The target is a DUF806 family protein.

Target sequence: MTPAAKIVGLLCSNADQLVGLKADNICAYKIDNENVDDQDVILVVSEDSAGEQEYGNDDVISILRRITIQFYYPLNYKGDMALTEKAVKAFLLARNIRCYVDAGHIMSPDSQNIIQTLKFNYREREE

Starting binder sequence: NNLPLSADVTMEELLEEMERLKISEAARRWLIAQAEANPEHLIDVFTTMYYLYFVQQRRERAAQ

Here is the predicted structure of the unmutated complex.
């Protein structure tokens, strides 16, 4: 299973426990779900280059996986962005998926949407 | 388009996709600025480009 598919699967399976999230609004790589609700936050999960590899007995035994979650907030979003982002960070941290970049909130020029980027890593063993 | 997104995306690929999607001039300039500020994370700019395209498509439908 790819890192992006793993993270989307974890989030989708638990979306009702994560304040502000809808499973239909959690996508891998790009928005390609016809059921996306454009009045709620949309999460897009993508992959960064793998990090450091560990070796045992001349074989790779683990890989540092890196993923990015981008939060796209609609115009006039009324939810609590910080609470949702905190919930996602805590949920993933409990599964040893650590946030190492919090880019902060930026505004898009045409649509006045707010965009947040969080980057996570985890170590994956080869078995 | 079903371009597979990976960490290996390039600036040339970003520019080609913006042209194919007919991204507005203002959004194109903004996306290029993001790419120049984050050259090691062009995939982030790609995913944002697709979101801005999605928003553009939804606005066009609402205006009809």
């Amino acid at each position: 299973m790819t890192p992006a598919a793993k993270i989307v699967g974890l989030l989708c399976s638990n979306a009702d426990q994560l304040v502000g999230l809808k499973a239909d609004n959690i996508c891998a790589y790009k928005i390609d779900n016809e059921n996306v609700d454009d009045q709620d936050v949309i999460l897009v999960v993508s992959e960064d280059s793998a990090g450091e590899q560990e070796y045992g007995n001349d074989d790779v035994i683990s890989i540092l996986r890196r993923i990015t979650i981008q939060f796209y907030y609609p115009l006039n979003y009324k939810g609590d962005m910080a609470l949702t982002e905190k919930a996602v960070k805590a949920f993933l941290l409990a599964r040893n998926i650590r946030c190492y970049v919090d880019a902060g909130h930026i505004m898009s020029p045409d649509s006045q949407n707010i965009i947040q980027t969080l980057k996570f890593n985890y170590r994956e063993r080869e078995e | 388009n079903n371009l597979p997104l990976s960490a290996d995306v390039t600036m040339e690929e970003l520019l080609e996709e913006m042209e194919r999607l007919k991204i507005s001039e203002a959004a194109r300039r903004w996306l290029i600025a993001q790419a120049e500020a984050n050259p090691e994370h062009l995939i982030d700019v790609f995913t944002t480009m697709y979101y801005l395209y999605f928003v553009q498509q939804r606005r066009e439908r609402a205006a009809q």

Every structure and every verdict on binding here comes from a prediction, not a measurement.

## Round 1: Trp30Tyr

What does Trp30Tyr do in the binder's second helix? It is predicted to impair binding, so the starting design remains the incumbent. The tryptophan lies against the target's Ile106, Ser108 and Pro109, whereas tyrosine keeps only Pro109. The smaller ring probably covers too little of this largely nonpolar patch.

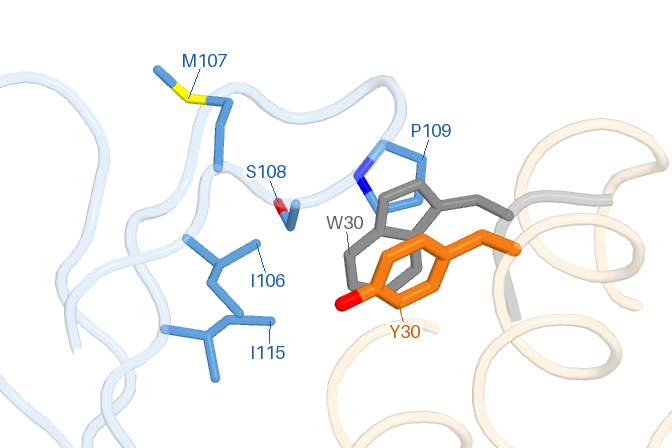
Trp30Tyr beside target Ile106, Ser108 and Pro109, with the old side chain gray, the new one orange and target residues blue. In every panel, a dashed line is a polar contact in that particular model; the text counts only contacts that most of the models share.

## Round 2: Arg59Lys

Does Arg59Lys, late in the third helix, make a difference? The design scores about level with the incumbent, and arginine stays. Arg59 rests against target Ser111, while lysine only grazes Asp110 and Ser111. With the positive charge preserved, the looser contact seems to matter little.

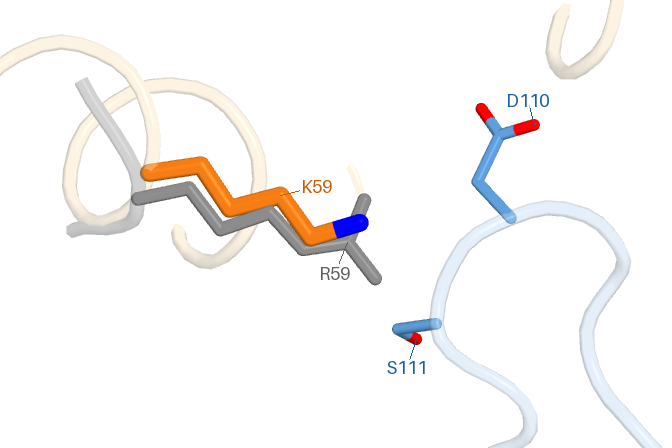
Arg59Lys with target Asp110 and Ser111.

## Round 3: Asn2Met

How does Asn2Met fare in the binder's opening loop? Predicted binding is essentially unchanged, and the edit is dropped. Asparagine hardly reaches target Lys30, and methionine settles against it. Closer contact with a flexible, charged side chain evidently need not bring a gain.

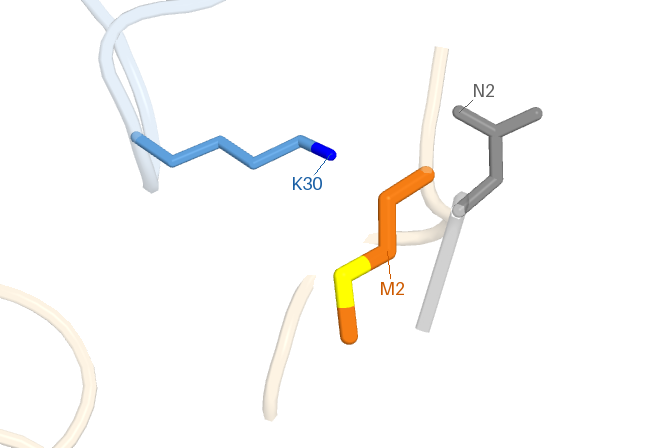
Asn2Met with target Lys30.

## Round 4: His41Ser and Leu52Ser

What follows from pairing His41Ser, in a loop, with Leu52Ser, in the third helix? The pair scores below the incumbent and is discarded. His41 leans on target Lys119, but serine there finds no lasting partner. Leu52 only skims target Ser108 and Ser111, and its replacement forms a hydrogen bond to Asp110, which binder Ala27 now also touches. These gains may not repay the loss of two larger side chains, though the cost cannot be assigned to either edit.

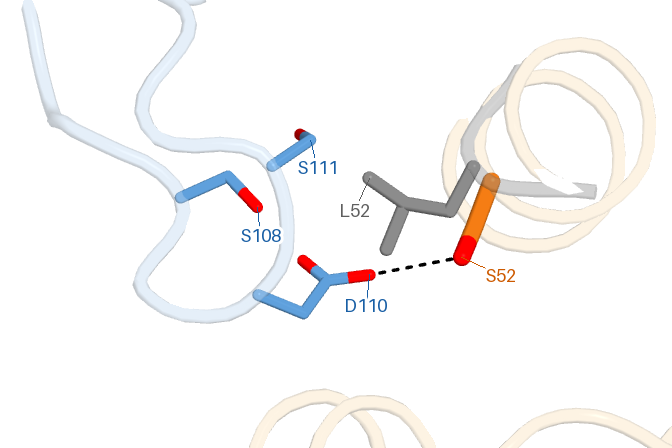
Leu52Ser with target Ser108, Asp110 and Ser111.

## Round 5: His41Phe and Tyr51Phe

What if His41Phe is combined with Tyr51Phe in the third helix? The result is a predicted tie, so neither is kept. Phe41 still meets target Lys119. Phe51 retains the tyrosine's contacts with target Ile31, Tyr72 and Asn113 but, lacking a hydroxyl, loses the hydrogen bond to Asn113. Binder Thr47 and Thr48 also lose their hydrogen bonds to target Tyr72. The ring at position 51 may matter more than these polar links.

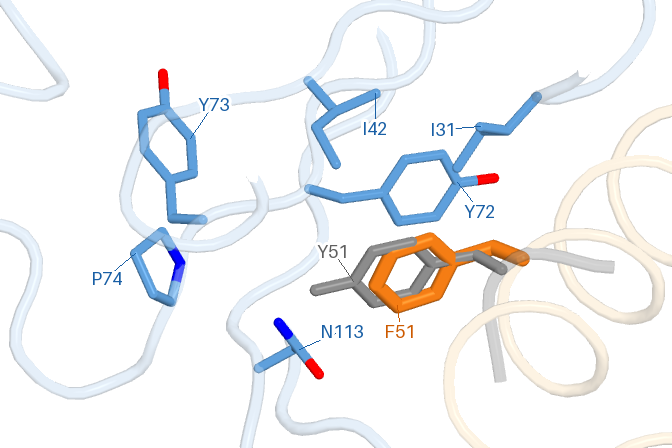
Tyr51Phe among target Ile31, Ile42, Tyr72 and Asn113.

## Round 6: Ala26Phe and Asp44Val

How do Ala26Phe in the second helix and Asp44Val in the third perform together? They are expected to hurt badly and are rejected. Phe26 makes firmer contact with target Pro109 than alanine does. Val44 sits against target Thr68 and Gln70, giving up the aspartate's salt bridge to Lys119 and backbone hydrogen bond to Gln70. Binder Thr48 also loses packing and a hydrogen bond with target Tyr72. Losing these links plausibly outweighs relief from the like charge of target Asp48, but Phe26 could contribute too.

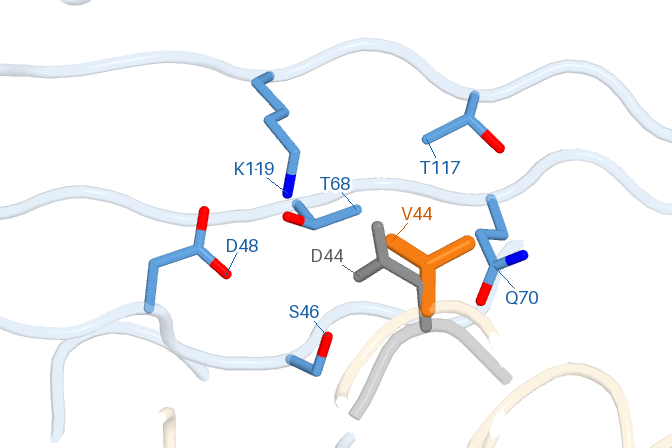
Asp44Val with target Asp48, Thr68, Gln70 and Lys119.

## Round 7: Tyr51Phe and Phe54Tyr

What happens when Tyr51Phe comes with Phe54Tyr, one helical turn away? Binding is predicted to improve, and both edits enter the incumbent. Phe51 again lies among target Ile31, Tyr72 and Asn113 without the hydrogen bond. Tyr54 keeps target Ile31 but lets go of Val36, Asp38 and Ile42. Binder Thr47 loses contact with target Val44, and both it and Thr48 lose a hydrogen bond to Tyr72.

These losses do not explain the gain. The tie in round 5 hints that Tyr54 matters, but neither edit is tested alone.

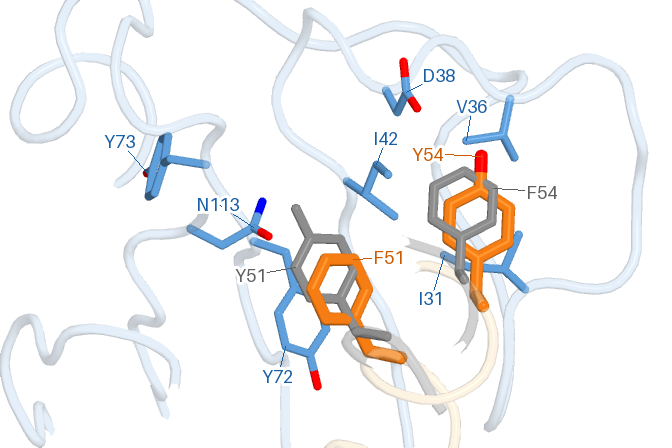
Tyr51Phe and Phe54Tyr with target Ile31, Val36, Asp38, Ile42, Tyr72 and Asn113.

## Round 8: Leu5Gln

Does Leu5Gln in the opening loop shift the prediction? Not appreciably, and leucine is retained. Leu5 lies against target Tyr29, while glutamine only brushes Tyr29 and Glu47. Meanwhile binder Thr47 trades its hydrogen bond to target Gln70 for packing against Gln70 and Val44. Either the loop contact is minor or this rearrangement offsets its loss.

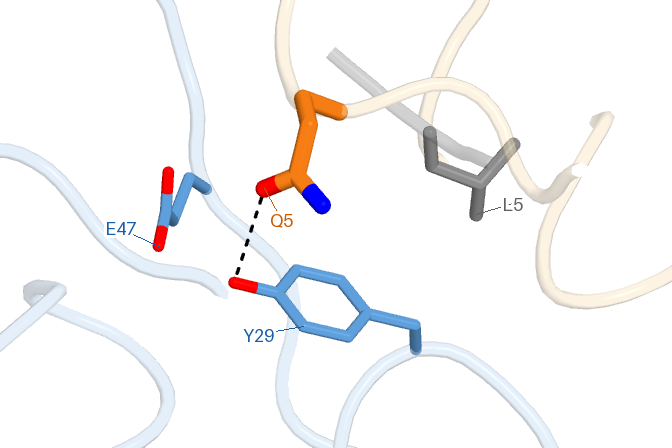
Leu5Gln with target Tyr29 and Glu47.

## Round 9: Thr47Ile

What is the effect of Thr47Ile in the third helix? It scores above the incumbent and is carried forward. Threonine offers a hydrogen bond to target Gln70, whereas isoleucine fits against Tyr29, Val44, Ser46 and Gln70. Both side chains branch near the backbone, but isoleucine is larger and wholly nonpolar. This part of the target's strands appears to reward filling space more than supplying a hydroxyl.

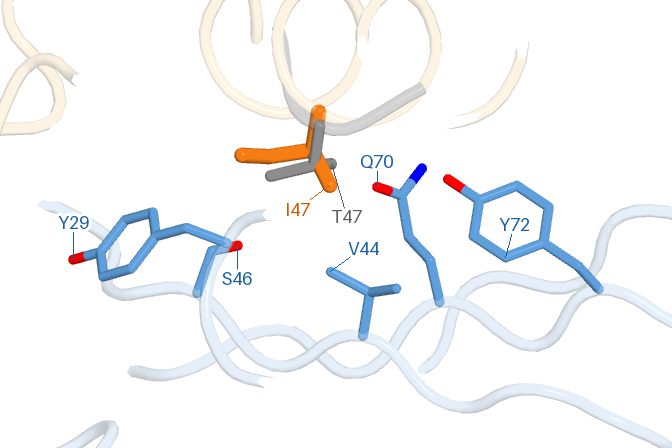
Thr47Ile with target Tyr29, Val44, Ser46 and Gln70.

## Round 10: Arg58Lys

How does the third helix respond to Arg58Lys? The edit is expected neither to help nor to hurt, so Arg58 stays. Both residues form a salt bridge with target Asp38, suggesting that either way of presenting a positive charge serves here.

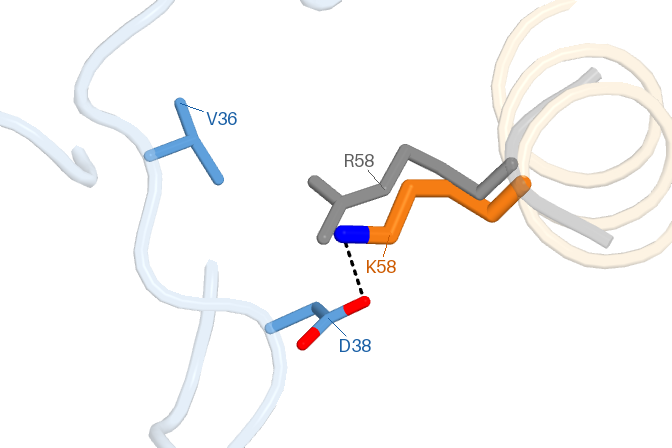
Arg58Lys with target Val36 and Asp38.

## Round 11: Glu40Tyr

What comes of Glu40Tyr, in the loop before the third helix? It is predicted to impair binding and is left out. Neither residue has a persistent contact with the target. Elsewhere, binder Arg59 exchanges its salt bridge to target Asp110 for contact with Ser111, and binder Ser24 gains a hydrogen bond to Asp110. The cost may be indirect, as no contact at position 40 accounts for it.

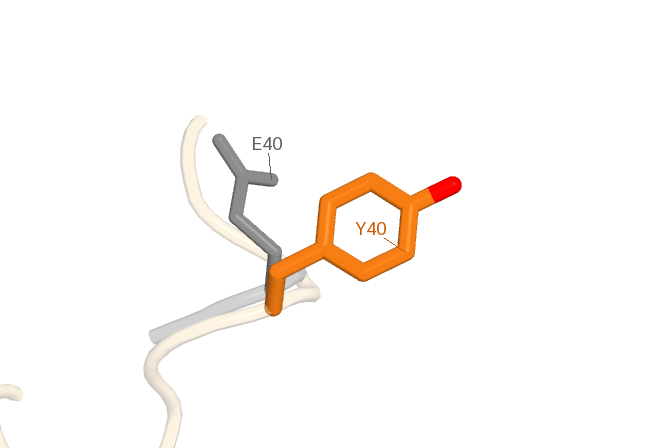
Glu40Tyr, with no target residue near enough to be drawn.

## Round 12: Asp44Arg and Val55Ile

Where do Asp44Arg and Val55Ile, both in the third helix, leave the design? It falls far below the incumbent, which stands. Arg44 makes a backbone hydrogen bond to target Gln70 and ends the repulsion with Asp48, but forfeits the salt bridge to Lys119. At position 55, faint contact shifts from target Asp110 and Asn113 to Asp38.

Binder His41, Thr48 and Arg58 gain hydrogen bonds, while Ala7 parts from target Ser49 and Ile47 from target Tyr29. Reversing the charge beside Lys119 is a plausible cause of the drop, although Ile55 cannot be cleared.

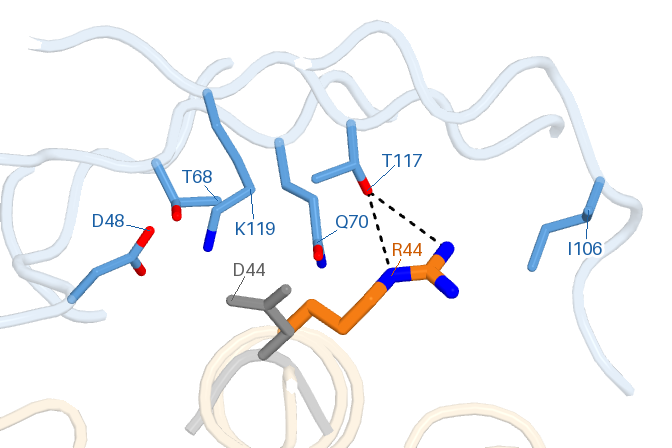
Asp44Arg with target Asp48, Gln70 and Lys119.

## Round 13: Phe51Leu

What does Phe51Leu do on its own? It is expected to hurt severely, and phenylalanine stays. Phe51 nestles among target Ile31, Tyr72 and Asn113. With leucine, the binder cannot be placed reliably on the target, so its new contacts are uncertain. Since tyrosine and phenylalanine are both accommodated, the site probably needs a broad aromatic ring.

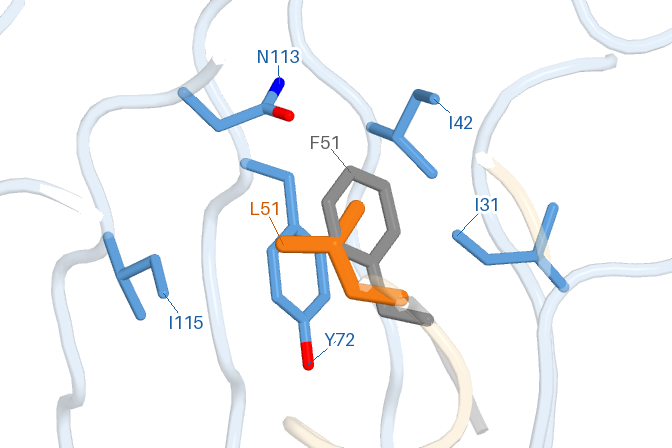
Phe51Leu with target Ile31, Tyr72, Asn113 and Ile115.

## Round 14: Glu40Tyr and Asp44Glu

How does Glu40Tyr fare alongside Asp44Glu? Predicted binding drops sharply, and both are set aside. Position 40 again holds nothing on the target. Glu44 keeps the salt bridge to target Lys119, stays near the like charge of Asp48 and adds contact with Thr68. Binder His41 loses Lys119, while binder Thr48 gains a hydrogen bond to target Tyr72. The drop exceeds that for Glu40Tyr alone, suggesting that length matters at position 44 even when charge is preserved.

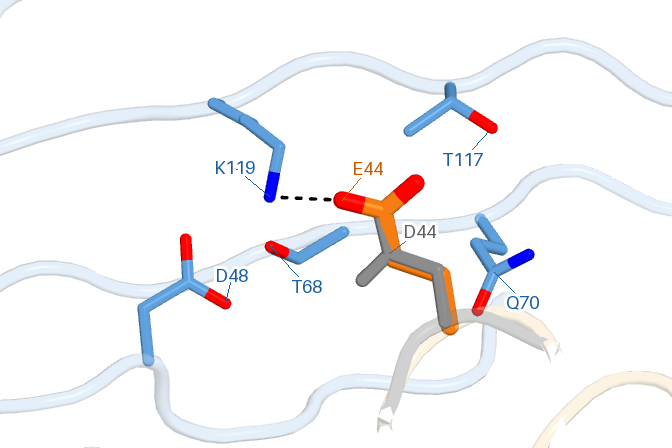
Asp44Glu with target Asp48, Thr68 and Lys119.

## Round 15: Ile43Met and Phe51Leu

What if Phe51Leu is joined by Ile43Met, earlier in the same helix? This design scores far below the incumbent and goes no further. Position 43 merely shifts its light touch from target Glu47 and Asp48 to Ser46 and Glu47. Leu51 reaches target Ile31 and Tyr72 but not Asn113, and binder Arg59 loses its salt bridge to target Asp110. Given round 13, the missing ring is probably enough to explain the result.

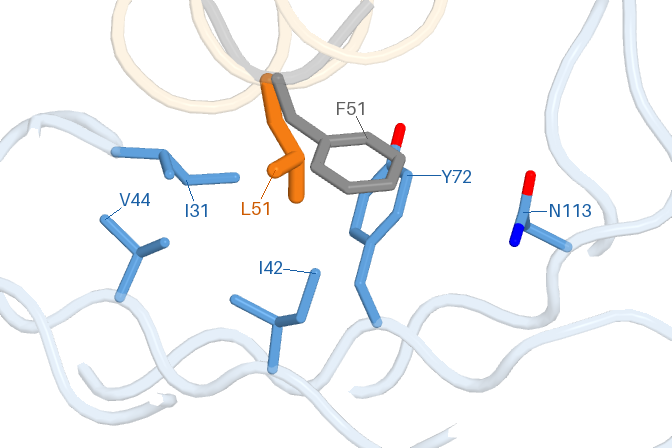
Phe51Leu with target Ile31, Val44, Tyr72 and Asn113.

## Round 16: Val55Ser

What does Val55Ser bring to the third helix? It is predicted to impair binding greatly, so valine remains. Val55 only grazes target Asp110 and Asn113, while serine forms a hydrogen bond to Asp110. The contacts alone do not explain the loss. Serine may remove useful nonpolar bulk, or its new bond may not repay the cost of shedding water.

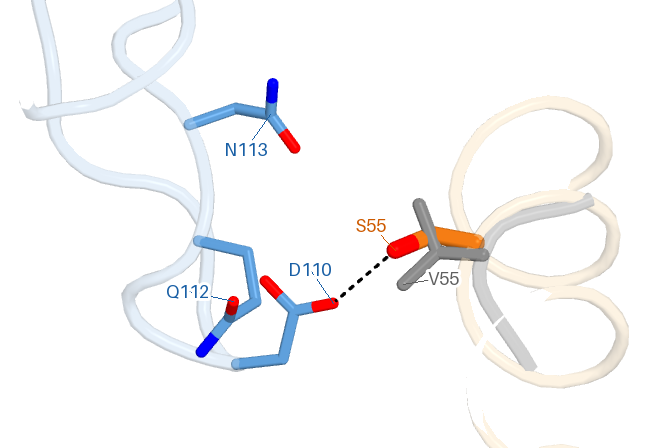
Val55Ser with target Asp110, Gln112 and Asn113.

## Round 17: Trp30Phe and Leu52Gln

How do Trp30Phe and Leu52Gln work as a pair? They are expected to hurt substantially, and neither is adopted. Phe30 keeps target Ile106 and Pro109 but loses the tryptophan's contact with Ile115. Gln52 touches target Pro109 as leucine does, though with a polar side chain, and binder Ile47 slips off target Tyr29. Reduced coverage at position 30 would echo round 1, but the two effects are not separated.

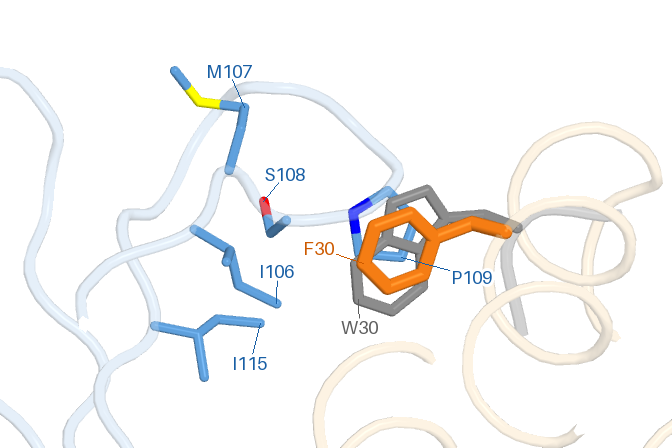
Trp30Phe with target Ile106, Pro109 and Ile115.

## Round 18: Tyr50Leu

What results from Tyr50Leu in the third helix? It is predicted to improve binding and joins the incumbent. Tyr50 rests on target Lys30, whereas leucine only skims Tyr29 and Lys30. Binder Ser24 gains a hydrogen bond to target Asp110, Trp30 gains contact with target Ser108, and Thr48 gains a backbone hydrogen bond to target Tyr72. In exchange, binder Ala7 leaves target Ser49, and Ile47 leaves target Ser46 and Gln70. The smaller side chain may let the binder settle more favorably as a whole.

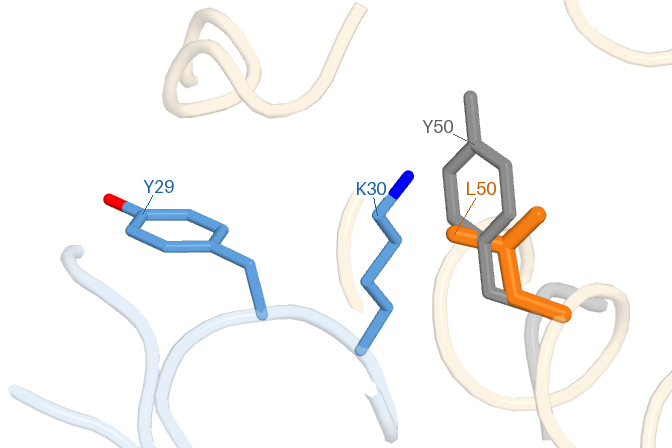
Tyr50Leu with target Tyr29 and Lys30.

## The final design

The best design carries Thr47Ile, Tyr50Leu, Tyr51Phe and Phe54Tyr, all in the third helix. It scores far above the start, and its interface is predicted with confidence.

Final binder sequence: NNLPLSADVTMEELLEEMERLKISEAARRWLIAQAEANPEHLIDVFITMLFLYYVQQRRERAAQ

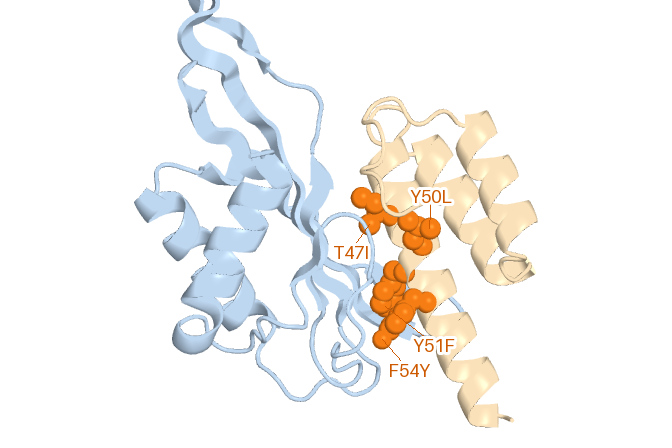
The whole final complex, with the target pale blue, the binder pale orange and side chains that differ from the start as orange spheres.

## What this target wants

The predictions favor a third helix that presents a nonpolar side chain at position 47, with isoleucine against target Tyr29 and Val44, and an aromatic ring at 51 among target Ile31, Tyr72 and Asn113. Phe51 is favored together with Tyr54, and leucine is preferred to tyrosine at 50. In the second helix, tryptophan at 30 covers the target's Ile106 to Pro109 stretch best among the rings tried.

Polar contacts surround this core. The favored design keeps a short acid at 44 facing target Lys119, Thr48 hydrogen-bonded to target Gln70 and Tyr72, and a positive charge at 58 for target Asp38, where arginine and lysine score alike. Binder positions 2, 5 and 59 tolerate the edits tried.

The predictions argue against leucine at 51, a smaller ring at 30, serine at 55 and tyrosine at 40. Replacing Asp44 or making Leu52 polar also looks risky, though that evidence comes only from paired edits. An added hydrogen bond is not in itself a sign of better predicted binding.